# Sequence changes in a nanobody against a bacterial HTH IS408-type domain

## The target, the starting binder and the site

The target was an HTH IS408-type domain-containing protein from Bacteria, and the sequence used may be a single domain of it. The binder was a nanobody of 115 residues. Both chains are numbered sequentially, so the nanobody positions do not follow an antibody numbering scheme.

Target sequence: MAKKKKRTAMRKIREILRLHFDSKSSNRQIADALQMSKTNVYNSLSRFKESELTWPIPEDMPDTELQEGI

Starting nanobody sequence: EVQLVESGGGLVQTGDSLRLSCAASGSTSNVNYLAWFRQAPGKQRELVARVSGNDFAHYADFAKVRFTISRDTAKQTVYLQMSSLRPEDTAVYYCAVYYSGKRYWGQGTQVTVSS

In silico complex, binder last:
């Protein structure tokens, strides 16, 4: 159960990051827009903020590289 | 207005090591990633390695064992340490910077590996 939710959040990670950093949307707004739990949005943002990656993500970075860095 | 100066290329033999350098100057405050790409004759330009401002490094599969990307603590210079060079590593190597996520190229430095 938790593993599947993590995979779904990772598939949506770019959208979460964009809504948070560019649109300045709240966790609730992001959760509603992407049809995911507020907890999963929070956890995804926390993982990115604690990672060694920086925003904005390079235009040519594939999902596999992004997932590796988070 | 970021300027990139690559250096360190040259002619080497199979098995040699070589260190490429790339200095970024100008308006570098929004540079948040640095990278090396390469382009062999008749091929598409391909990523070798990328490093974030927090030193997260990612490597192409062919580079994972033999190449190391690093950046100066000043955040304005990126290096590519290449070891166990092979003829298939022959290419023009390009430094790239990411300014607000957008990629900008240097002029390139030639690396030629003879057998």
């Amino acid at each position: 159960m938790a593993k599947k939710k993590k995979r779904t959040a990772m598939r949506k990670i770019r959208e979460i990051l964009r809504l948070h950093f560019d649109s300045k949307s709240s966790n609730r707004q992001i959760a509603d827009a992407l049809q995911m739990s507020k907890t999963n949005v929070y956890n995804s943002l926390s993982r990115f903020k604690e990672s060694e990656l920086t925003w904005p993500i390079p235009e040519d970075m594939p999902d596999t590289e992004l997932q590796e860095g988070i | 207005e970021v300027q990139l100066v690559e250096s360190g290329g040259g002619l080497v033999q199979t098995g040699d090591s070589l260190r490429l350098s790339c200095a970024a100057s100008g308006s570098t405050s929004n540079v948040n990633y640095l990278a090396w790409f390469r382009q062999a004759p008749g091929k598409q330009r391909e990523l070798v390695a990328r490093v974030s401002g927090n030193d997260f490094a990612h490597y192409a599969d062919f580079a994972k064992v033999r190449f190391t990307i690093s950046r100066d603590t000043a955040k304005q210079t990126v290096y590519l340490q290449m070891s166990s060079l092979r003829p298939e590593d022959t290419a023009v190597y390009y430094c790239a910077v990411y300014y607000s996520g957008k990629r900008y190229w240097g002029q390139g430095t030639q690396v030629t590996v003879s057998s």

No binding was measured: every structure and every effect described here was computed by a structure prediction model.

The site was a run of target loop from Ser51 to Pro62, followed by the helical residues Glu65, Glu68 and Gly69. It offered two kinds of surface: carboxylates at Glu52, Glu59, Asp60, Glu65 and Glu68, and less polar patches around Leu53, Pro56, Ile57, Pro58 and Met61.

In the starting model, all three binder loops took part. In CDR1, Asn32 hydrogen-bonded to target Thr54 and Pro56, while Tyr33 packed on Thr54, Pro58 and Met61 and hydrogen-bonded to the backbone of Thr54. In CDR2, Arg50 formed salt bridges with Asp60 and Glu65, Ser52 bonded to the backbone of Glu52, Phe56 covered Glu52, Leu53, Glu68 and Gly69, and His58 met Glu65 and Glu68. In CDR3, Tyr98 contacted Pro58 and Asp60, Gly101 paired backbone to backbone with Glu59, and Arg103 formed a salt bridge with Asp60.

## p.Asn54Lys and p.Asp55Asn

Consider p.Asn54Lys with p.Asp55Asn, both in CDR2. Relative to the running best, here the starting design, the predicted affinity of this binder for the target was raised. Asn54 had packed on target Glu52; Lys54 packed on both Glu52 and Thr54. Position 55 touched Glu52 only lightly before and after. A side-chain hydrogen bond from Asn32 to Thr54 was lost. The likely reason is charge, since one change placed a positive group near Glu52 and the other removed a negative one, but their shares cannot be separated. Both changes were carried forward.

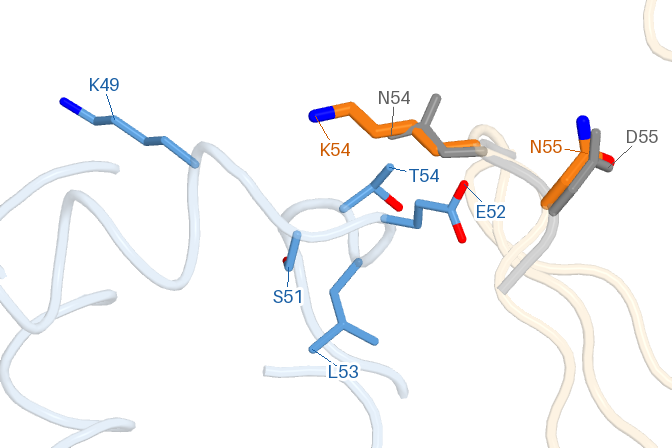
Close-up of p.Asn54Lys and p.Asp55Asn near target residues Glu52 and Thr54, with the old side chains gray, the new ones orange and the target's residues blue. These views use one predicted model apiece and draw its polar contacts as dashes; the text follows the consensus of the predictions, so the two can differ.

## p.Tyr33Phe, p.Lys54Arg and p.His58Asn

Bottom line on p.Tyr33Phe, p.Lys54Arg and p.His58Asn: much poorer predicted binding. Phe33 still packed on target Pro58 and Met61, and gained Leu53, but it lost the contact with Thr54 and the hydrogen bond to its backbone. Arg54 kept only a slight contact with Glu52. Asn58 bonded to Glu65 where His58 had bonded to Glu68. Bonds made by Asn32 and Ser52 also disappeared. Phenylalanine has no hydroxyl, which accounts for the bond lost at position 33, though not necessarily for the whole decline. The running best was kept.

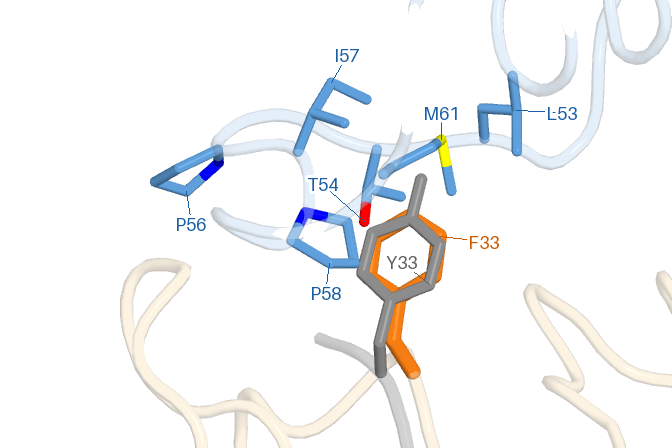
Close-up of p.Tyr33Phe, with target residues Leu53, Thr54, Pro58 and Met61 among those drawn.

## p.Ser52Thr, p.His58Ser and p.Ser100Tyr

It was p.Ser52Thr, p.His58Ser and p.Ser100Tyr, made together, whose consequences for binding were predicted next: binding worsened greatly. In the running best, Ser52 bonded to the backbone of target Glu52, His58 packed on Glu65 and bonded to Glu68, and Ser100 lay at the margin of Pro56. The triple mutant was not placed with confidence, so its new contacts could not be read. One plausible contributor is the small size of Ser58, which would reach less of the two glutamates than histidine did. The running best stayed in place.

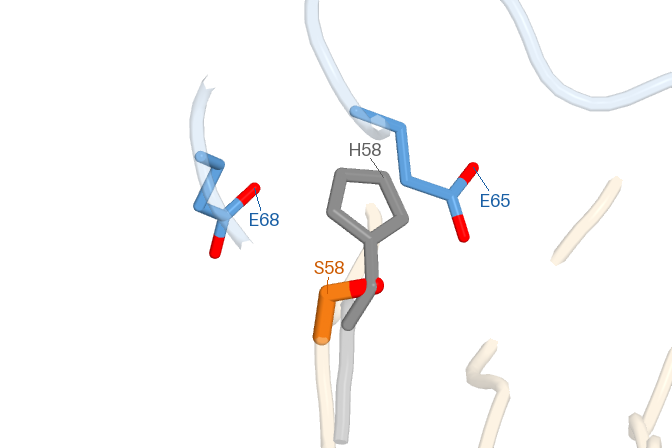
Close-up of p.His58Ser laid onto the earlier design's pose, with target residues Glu65 and Glu68.

## p.Asn32Met and p.Phe56Thr

I would call p.Asn32Met with p.Phe56Thr a clear loser for binding the target, as far as the prediction goes. Asn32 had made a backbone hydrogen bond to target Thr54 and a side-chain bond to the backbone of Pro56. Phe56 had packed across Glu52, Leu53, Glu68 and Gly69. No reliable arrangement was predicted for the mutant. Methionine cannot supply the polar side-chain bond of asparagine, and threonine is much smaller than phenylalanine; either loss may have mattered. Neither change was retained.

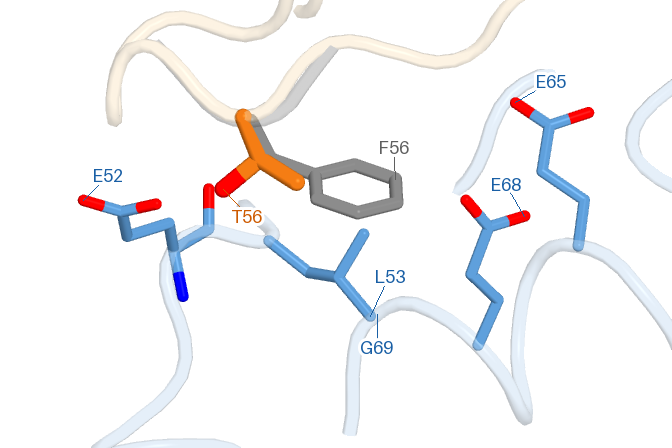
Close-up of p.Phe56Thr laid onto the earlier design's pose, with target residues Glu52, Leu53, Glu68 and Gly69 among those drawn.

## p.Asn55Pro, p.Tyr98Asn and p.Gly101Asp

Against the running best, p.Asn55Pro, p.Tyr98Asn and p.Gly101Asp were predicted to leave a far poorer binder. Asn55 had only grazed target Glu52. Tyr98 had packed on Pro58 and Asp60 and bonded to Asp60, and Gly101 had paired with the backbone of Glu59. The model gave no trustworthy position for the mutant. Asp101 would have brought a negative charge close to Glu59 and Asp60, a probable source of repulsion, but the other two changes may have contributed. The running best was unchanged.

## p.Ser52Gly, p.Phe56Leu and p.Arg103Leu

Consider p.Ser52Gly, p.Phe56Leu and p.Arg103Leu. Relative to the running best, the predicted affinity for the target was lowered by a wide margin. Ser52 had bonded to the backbone of target Glu52, Phe56 had packed on Glu52, Leu53, Glu68 and Gly69, and Arg103 had bonded to Glu59 through its backbone and formed a salt bridge with Asp60. The mutant's interface was too uncertain to describe. Glycine and leucine could not replace the polar side chains at 52 and 103, which may explain part of the loss. The mutant was set aside.

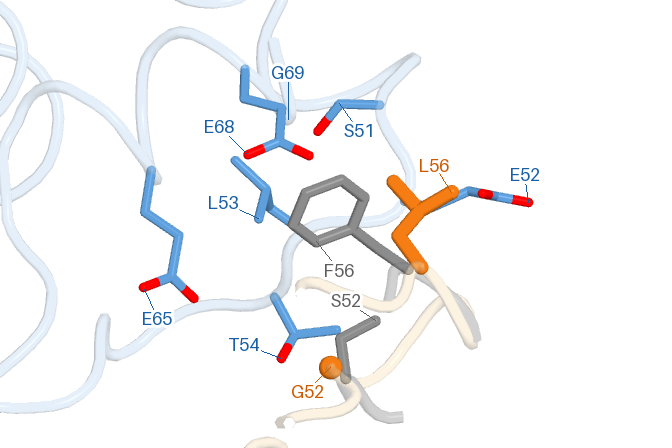
Close-up of p.Phe56Leu and p.Ser52Gly laid onto the earlier design's pose, with target residues Glu52, Leu53, Glu68 and Gly69 among those drawn.

## p.Tyr33Phe and p.Ser52Asn

Bottom line on p.Tyr33Phe with p.Ser52Asn: far poorer binding was predicted. Tyr33 had bonded to the backbone of target Thr54 and packed on Thr54, Pro58 and Met61, while Ser52 had bonded to the backbone of Glu52. The replacements had no dependable pose from which contacts could be listed. Phenylalanine again lacked the hydroxyl, and asparagine was bulkier than serine, so both positions remained suspects. The running best was not replaced.

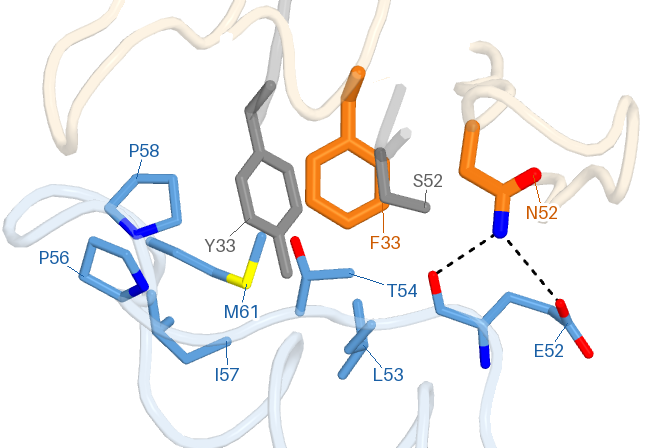
Close-up of p.Tyr33Phe and p.Ser52Asn, with target residues Glu52, Thr54, Pro58 and Met61 among those drawn.

## p.Tyr33Leu, p.Tyr98Ile and p.Gly101Leu

It was p.Tyr33Leu, p.Tyr98Ile and p.Gly101Leu whose consequences were predicted here: binding worsened severely. The two tyrosines had combined packing with hydrogen bonds, Tyr33 at target Thr54, Pro58 and Met61 and Tyr98 at Pro58 and Asp60. Gly101 had contributed its backbone pairing with Glu59. The mutant could not be docked with confidence. Leucine and isoleucine are greasy but have neither an aromatic ring nor a hydroxyl, a reasonable explanation that still leaves the part played by position 101 open. None of the three was kept.

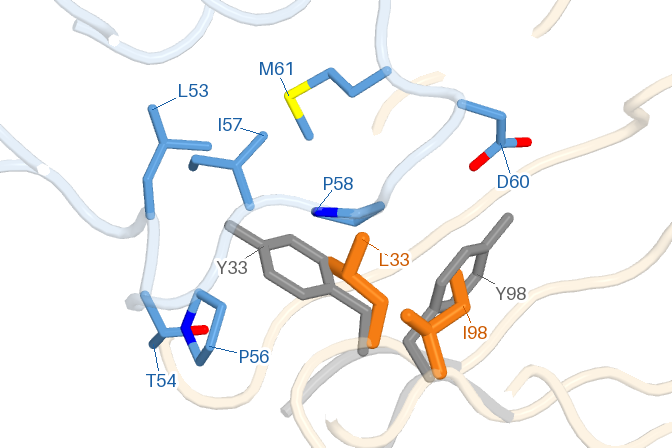
Close-up of p.Tyr33Leu and p.Tyr98Ile laid onto the earlier design's pose, with target residues Thr54, Pro58, Asp60 and Met61 among those drawn.

## p.Gly53Asp, p.Gly101Leu and p.Arg103Pro

I would call p.Gly53Asp, p.Gly101Leu and p.Arg103Pro a predicted winner for binding the target. Gly53 had only brushed target Thr54; Asp53 packed on it and hydrogen-bonded to it. Leu101 kept the backbone pairing with Glu59 and added side-chain packing there. Pro103 made no lasting contact, so the salt bridge from Arg103 to Asp60 was lost, although Arg50 still bridged Asp60 and Glu65.

Elsewhere, Asn32 exchanged its hydrogen bonds for packing on Thr54, Tyr33 gained Ile57, and Lys54 exchanged Thr54 for a bond to the backbone of Leu53. The new side chains at 53 and 101 probably compensated for the lost arginine, but no single change can be credited. All three were carried forward.

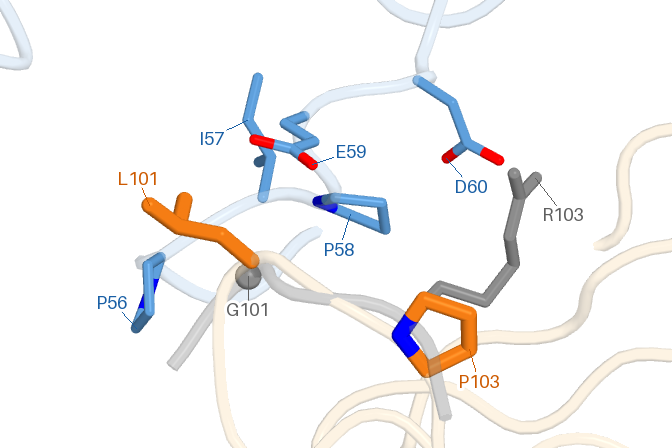
Close-up of p.Gly101Leu and p.Arg103Pro, with target residues Glu59 and Asp60 among those drawn.

## p.Asp53Tyr, p.Lys54Tyr and p.Phe56Leu

Against the new running best, p.Asp53Tyr, p.Lys54Tyr and p.Phe56Leu were predicted to leave a much poorer binder. Asp53 had held target Thr54, Lys54 had packed on Glu52 and bonded to the backbone of Leu53, and Phe56 had packed on Glu52, Leu53, Glu68 and Gly69. No firm placement emerged for the mutant. Tyrosine at 54 removed the positive charge beside Glu52, one possible cause among three. The running best was retained.

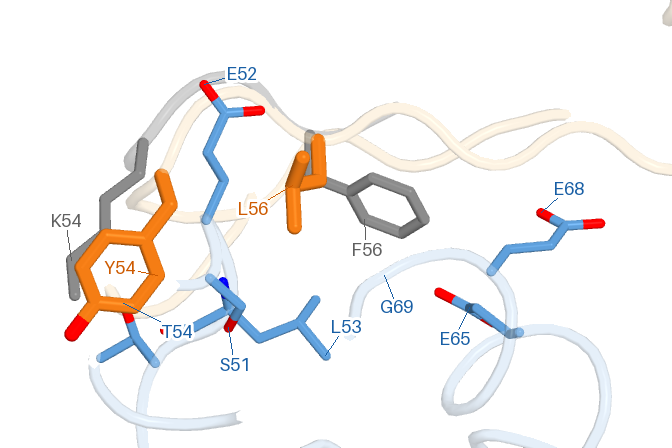
Close-up of p.Phe56Leu and p.Lys54Tyr laid onto the earlier design's pose, with target residues Glu52, Leu53, Glu68 and Gly69 among those drawn.

## p.Arg50Tyr and p.His58Lys

Consider p.Arg50Tyr with p.His58Lys. Relative to the running best, predicted affinity for the target was strongly lowered. Arg50 had packed on target Pro58 and formed salt bridges with Asp60 and Glu65; His58 had packed on Glu65 and bonded to Glu68. The contacts of the mutant could not be resolved. Tyrosine carries no positive charge to replace the arginine's, which probably hurt. Lys58 did supply a charge near the glutamates, yet the pair still failed to match the running best, which was kept.

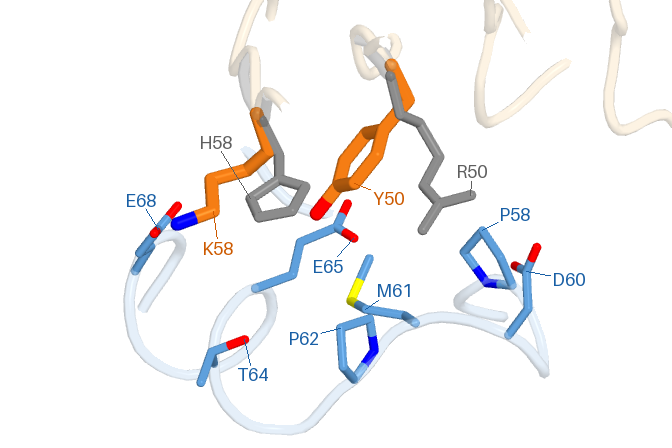
Close-up of p.Arg50Tyr and p.His58Lys laid onto the earlier design's pose, with target residues Pro58, Asp60, Glu65 and Glu68 among those drawn.

## p.Asn32Asp, p.Ser52Ala and p.Phe56Ser

Bottom line on p.Asn32Asp, p.Ser52Ala and p.Phe56Ser: predicted binding was far poorer. Asn32 had packed on target Thr54, Ser52 had bonded to the backbone of Glu52, and Phe56 had covered Glu52, Leu53, Glu68 and Gly69. The model did not settle on a pose for the mutant. Alanine lacks serine's hydroxyl and serine lacks the bulk of phenylalanine, so a bond and a large packing surface were both likely forfeited. The changes were not adopted.

## p.Ser52Lys and p.Tyr99Phe

It was p.Ser52Lys with p.Tyr99Phe whose consequences for binding were predicted next: binding worsened greatly. Ser52 lost its bond to the backbone of target Glu52, and Lys52 packed on Thr54 instead. Tyr99 had scarcely met Pro56, and Phe99 made no lasting contact. Tyr33 lost its packing on Thr54 and Ile57, although Asn32 regained two hydrogen bonds and Arg50 gained Met61. The long lysine may have disturbed a place suited to a small side chain, but these mixed contacts do not fully explain so large a drop. The running best stood.

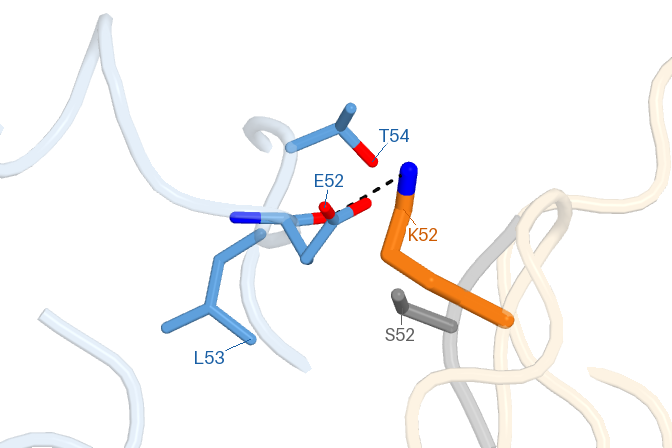
Close-up of p.Ser52Lys, with target residues Glu52, Leu53 and Thr54.

## p.Tyr33Ala and p.Asp53Tyr

I would call p.Tyr33Ala with p.Asp53Tyr a marked loser for binding the target, by prediction. Tyr33 had packed on target Thr54, Ile57, Pro58 and Met61 and bonded to the backbone of Thr54; Ala33 kept no stable contact. Tyr53 still packed on Thr54 but lost the hydrogen bond made by Asp53. Asn32 regained hydrogen bonds to Thr54 and Pro56, without rescuing the prediction. The small alanine left the larger gap in the contacts, so it was the likelier cause. Both changes were dropped.

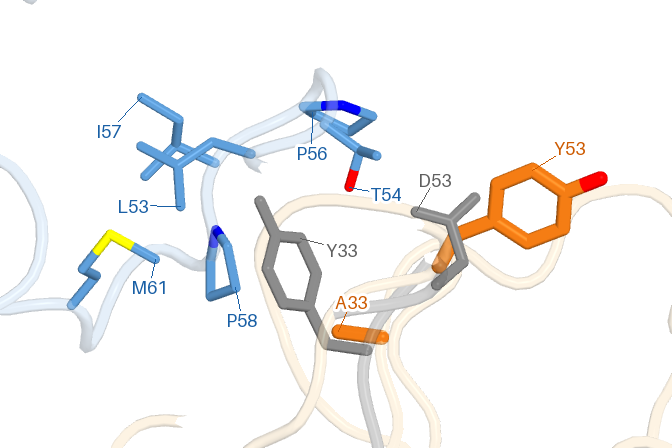
Close-up of p.Tyr33Ala and p.Asp53Tyr, with target residues Thr54, Ile57, Pro58 and Met61 among those drawn.

## p.Phe56Ile, p.Leu101Thr and p.Lys102Met

Against the running best, p.Phe56Ile, p.Leu101Thr and p.Lys102Met were predicted to leave a far poorer binder. Ile56 packed only on target Glu52, whereas Phe56 had also reached Leu53, Glu68 and Gly69. Thr101 preserved both the backbone pairing and the packing at Glu59, and Met102 still packed on Glu59. Most of the visible loss therefore lay at position 56, where isoleucine is smaller and not aromatic. Lost charge at position 102 could also have contributed. The running best was kept.

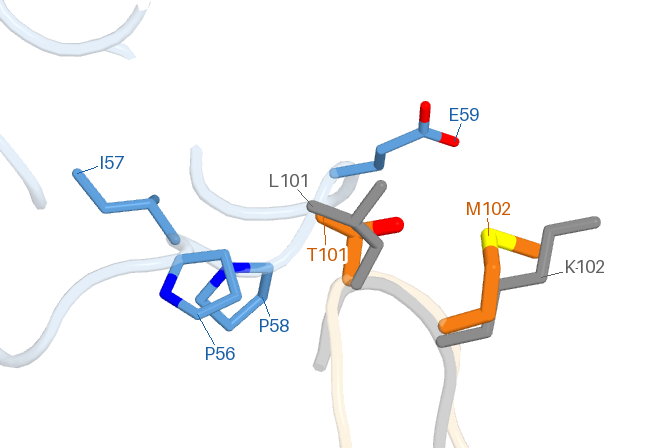
Close-up of p.Leu101Thr and p.Lys102Met, with target residue Glu59 among those drawn.

## p.Lys54Asn, p.Phe56His and p.His58Arg

Consider p.Lys54Asn, p.Phe56His and p.His58Arg. Relative to the running best, the predicted affinity for the target was greatly lowered. Lys54 had packed on target Glu52 and bonded to the backbone of Leu53, Phe56 had spanned Glu52, Leu53, Glu68 and Gly69, and His58 had contacted Glu65 and Glu68. The mutant's contacts were left undefined. Histidine is aromatic but more polar than phenylalanine, and so perhaps a weaker partner for Leu53. The three effects remained entangled, and none of the changes went forward.

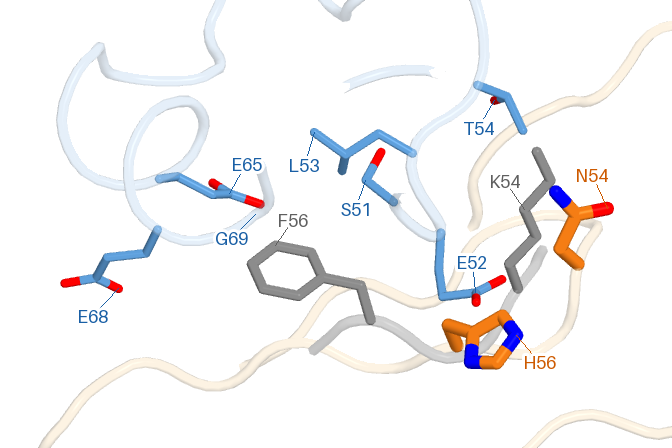
Close-up of p.Phe56His and p.Lys54Asn, with target residues Glu52, Leu53, Glu68 and Gly69 among those drawn.

## p.Tyr33Ser and p.Leu101Lys

Bottom line on p.Tyr33Ser with p.Leu101Lys: much poorer binding was predicted. Tyr33 had packed on target Thr54, Ile57, Pro58 and Met61, and Leu101 had paired with and packed on Glu59. The mutant gave no clear interface. Serine keeps a hydroxyl but loses the ring, which suggests that the hydroxyl alone was not enough at position 33. Lys101 might have been expected to suit Glu59, but any such benefit did not offset the loss. The running best remained.

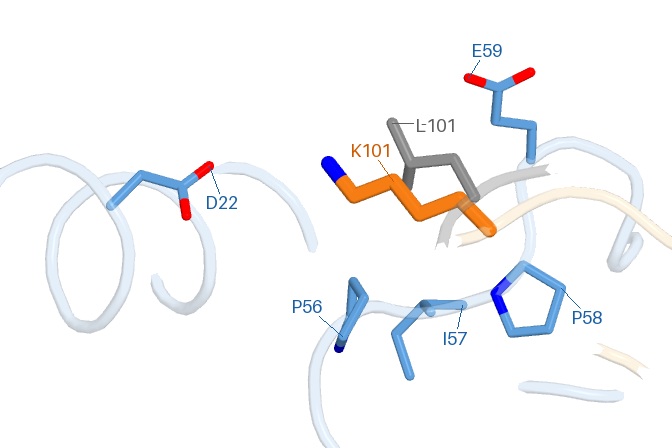
Close-up of p.Leu101Lys, with target residues Pro58 and Glu59 among those drawn.

## p.Arg50Tyr, p.Phe56Tyr and p.Leu101Arg

It was p.Arg50Tyr, p.Phe56Tyr and p.Leu101Arg whose consequences were predicted here: binding worsened sharply. Arg50 had bridged target Asp60 and Glu65, Phe56 had packed on Glu52, Leu53, Glu68 and Gly69, and Leu101 had held Glu59. No credible pose was returned. Arg101 added a positive charge, but Tyr50 removed the one that had faced two acids, the most plausible source of harm. Tyr56 kept an aromatic ring, and its own effect could not be isolated. The mutant was not carried forward.

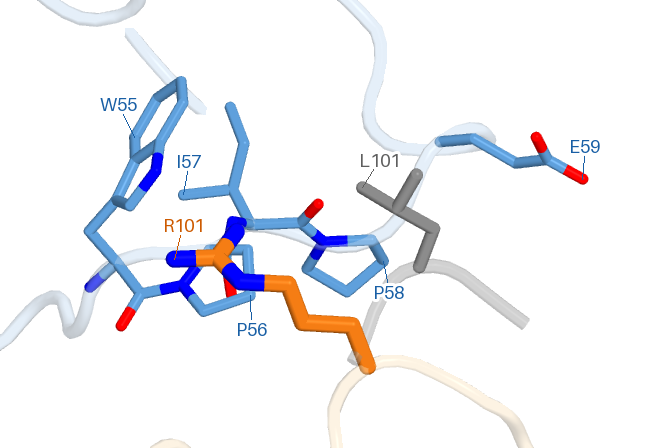
Close-up of p.Leu101Arg laid onto the earlier design's pose, with target residues Pro58 and Glu59 among those drawn.

## p.Asp53Val and p.Leu101Val

I would call p.Asp53Val with p.Leu101Val neutral for binding the target, again by prediction. Val53 touched target Thr54 only lightly and lost the hydrogen bond made by Asp53. Val101 kept both the backbone pairing and the packing at Glu59. Around them, Asn32 regained a backbone hydrogen bond to Thr54, and Lys54 recovered its packing on Thr54 while losing its bond to the backbone of Leu53. These small exchanges probably balanced. The running best was left as it was.

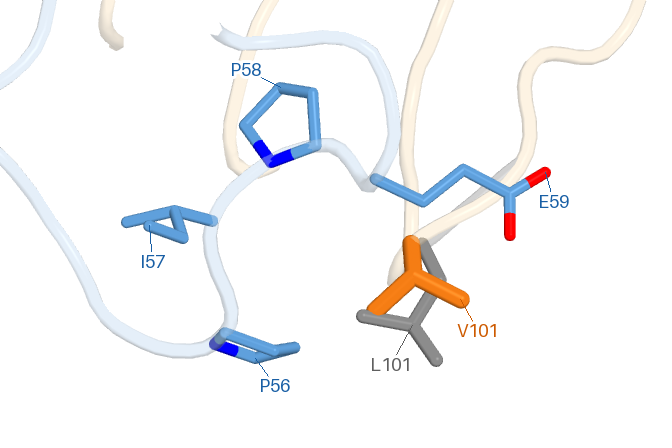
Close-up of p.Leu101Val, with target residues Pro58 and Glu59 among those drawn.

## The best design

The best design overall was therefore the one carrying p.Asn54Lys, p.Asp55Asn, p.Gly53Asp, p.Gly101Leu and p.Arg103Pro. It was predicted to be far better than the starting nanobody, with a confidently modelled interface.

Final nanobody sequence: EVQLVESGGGLVQTGDSLRLSCAASGSTSNVNYLAWFRQAPGKQRELVARVSDKNFAHYADFAKVRFTISRDTAKQTVYLQMSSLRPEDTAVYYCAVYYSLKPYWGQGTQVTVSS

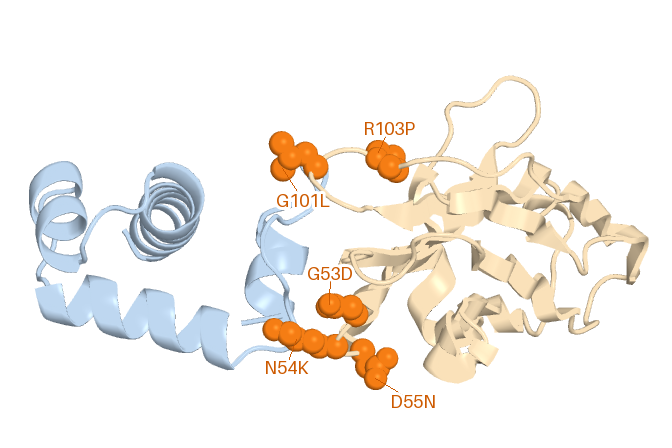
The whole final complex, with the target pale blue, the binder pale orange and the side chains that differ from the start shown as orange spheres.

## What this target wants from a binder

The predictions favored a binder that paired positive charge with the target's acids and set aromatic side chains on its less polar patches. Most positions were changed only in company, so the lessons below are inferences rather than isolated effects.

At position 33, tyrosine was favored, for packing on Thr54, Ile57, Pro58 and Met61 and for bonding to the backbone of Thr54. Every set that replaced it, with phenylalanine, leucine, alanine or serine, was predicted far worse. At position 56, phenylalanine was favored against Glu52, Leu53, Glu68 and Gly69; smaller, more polar and even tyrosine replacements all appeared in sets that fell far behind. Tyr98 was likewise best left alone, as both sets that changed it declined.

Arg50 was the positive charge to protect, because it bridged Asp60 and Glu65 and both sets with tyrosine there failed to compete. Arg103 looked less essential: its loss was tolerated in one improved set, while Arg50 still held Asp60. At position 54, lysine beside Glu52 was favored, although its gain came together with the removal of a negative charge at 55.

Position 52 called for a small polar side chain, and specifically serine, since threonine, glycine, asparagine, alanine and lysine all came in losing sets. His58 was also best kept, as asparagine, serine, lysine and arginine fared no better in theirs. Asn32 changed its contacts from model to model, but neither set that replaced it held up.

Two positions allowed more freedom. At 101, leucine and valine both preserved the backbone pairing with Glu59, whereas an acidic residue there risked repulsion. At 53, aspartate and valine gave similar predictions when valine at 101 accompanied the latter, so the hydrogen bond to Thr54 appeared helpful at most, not required. Tyrosine at 53 occurred only in losing sets, and its own effect stayed unresolved.

The main things to avoid were therefore trimming the aromatic residues at 33 and 56, removing the charge at 50, and placing new negative charge near Glu59 and Asp60.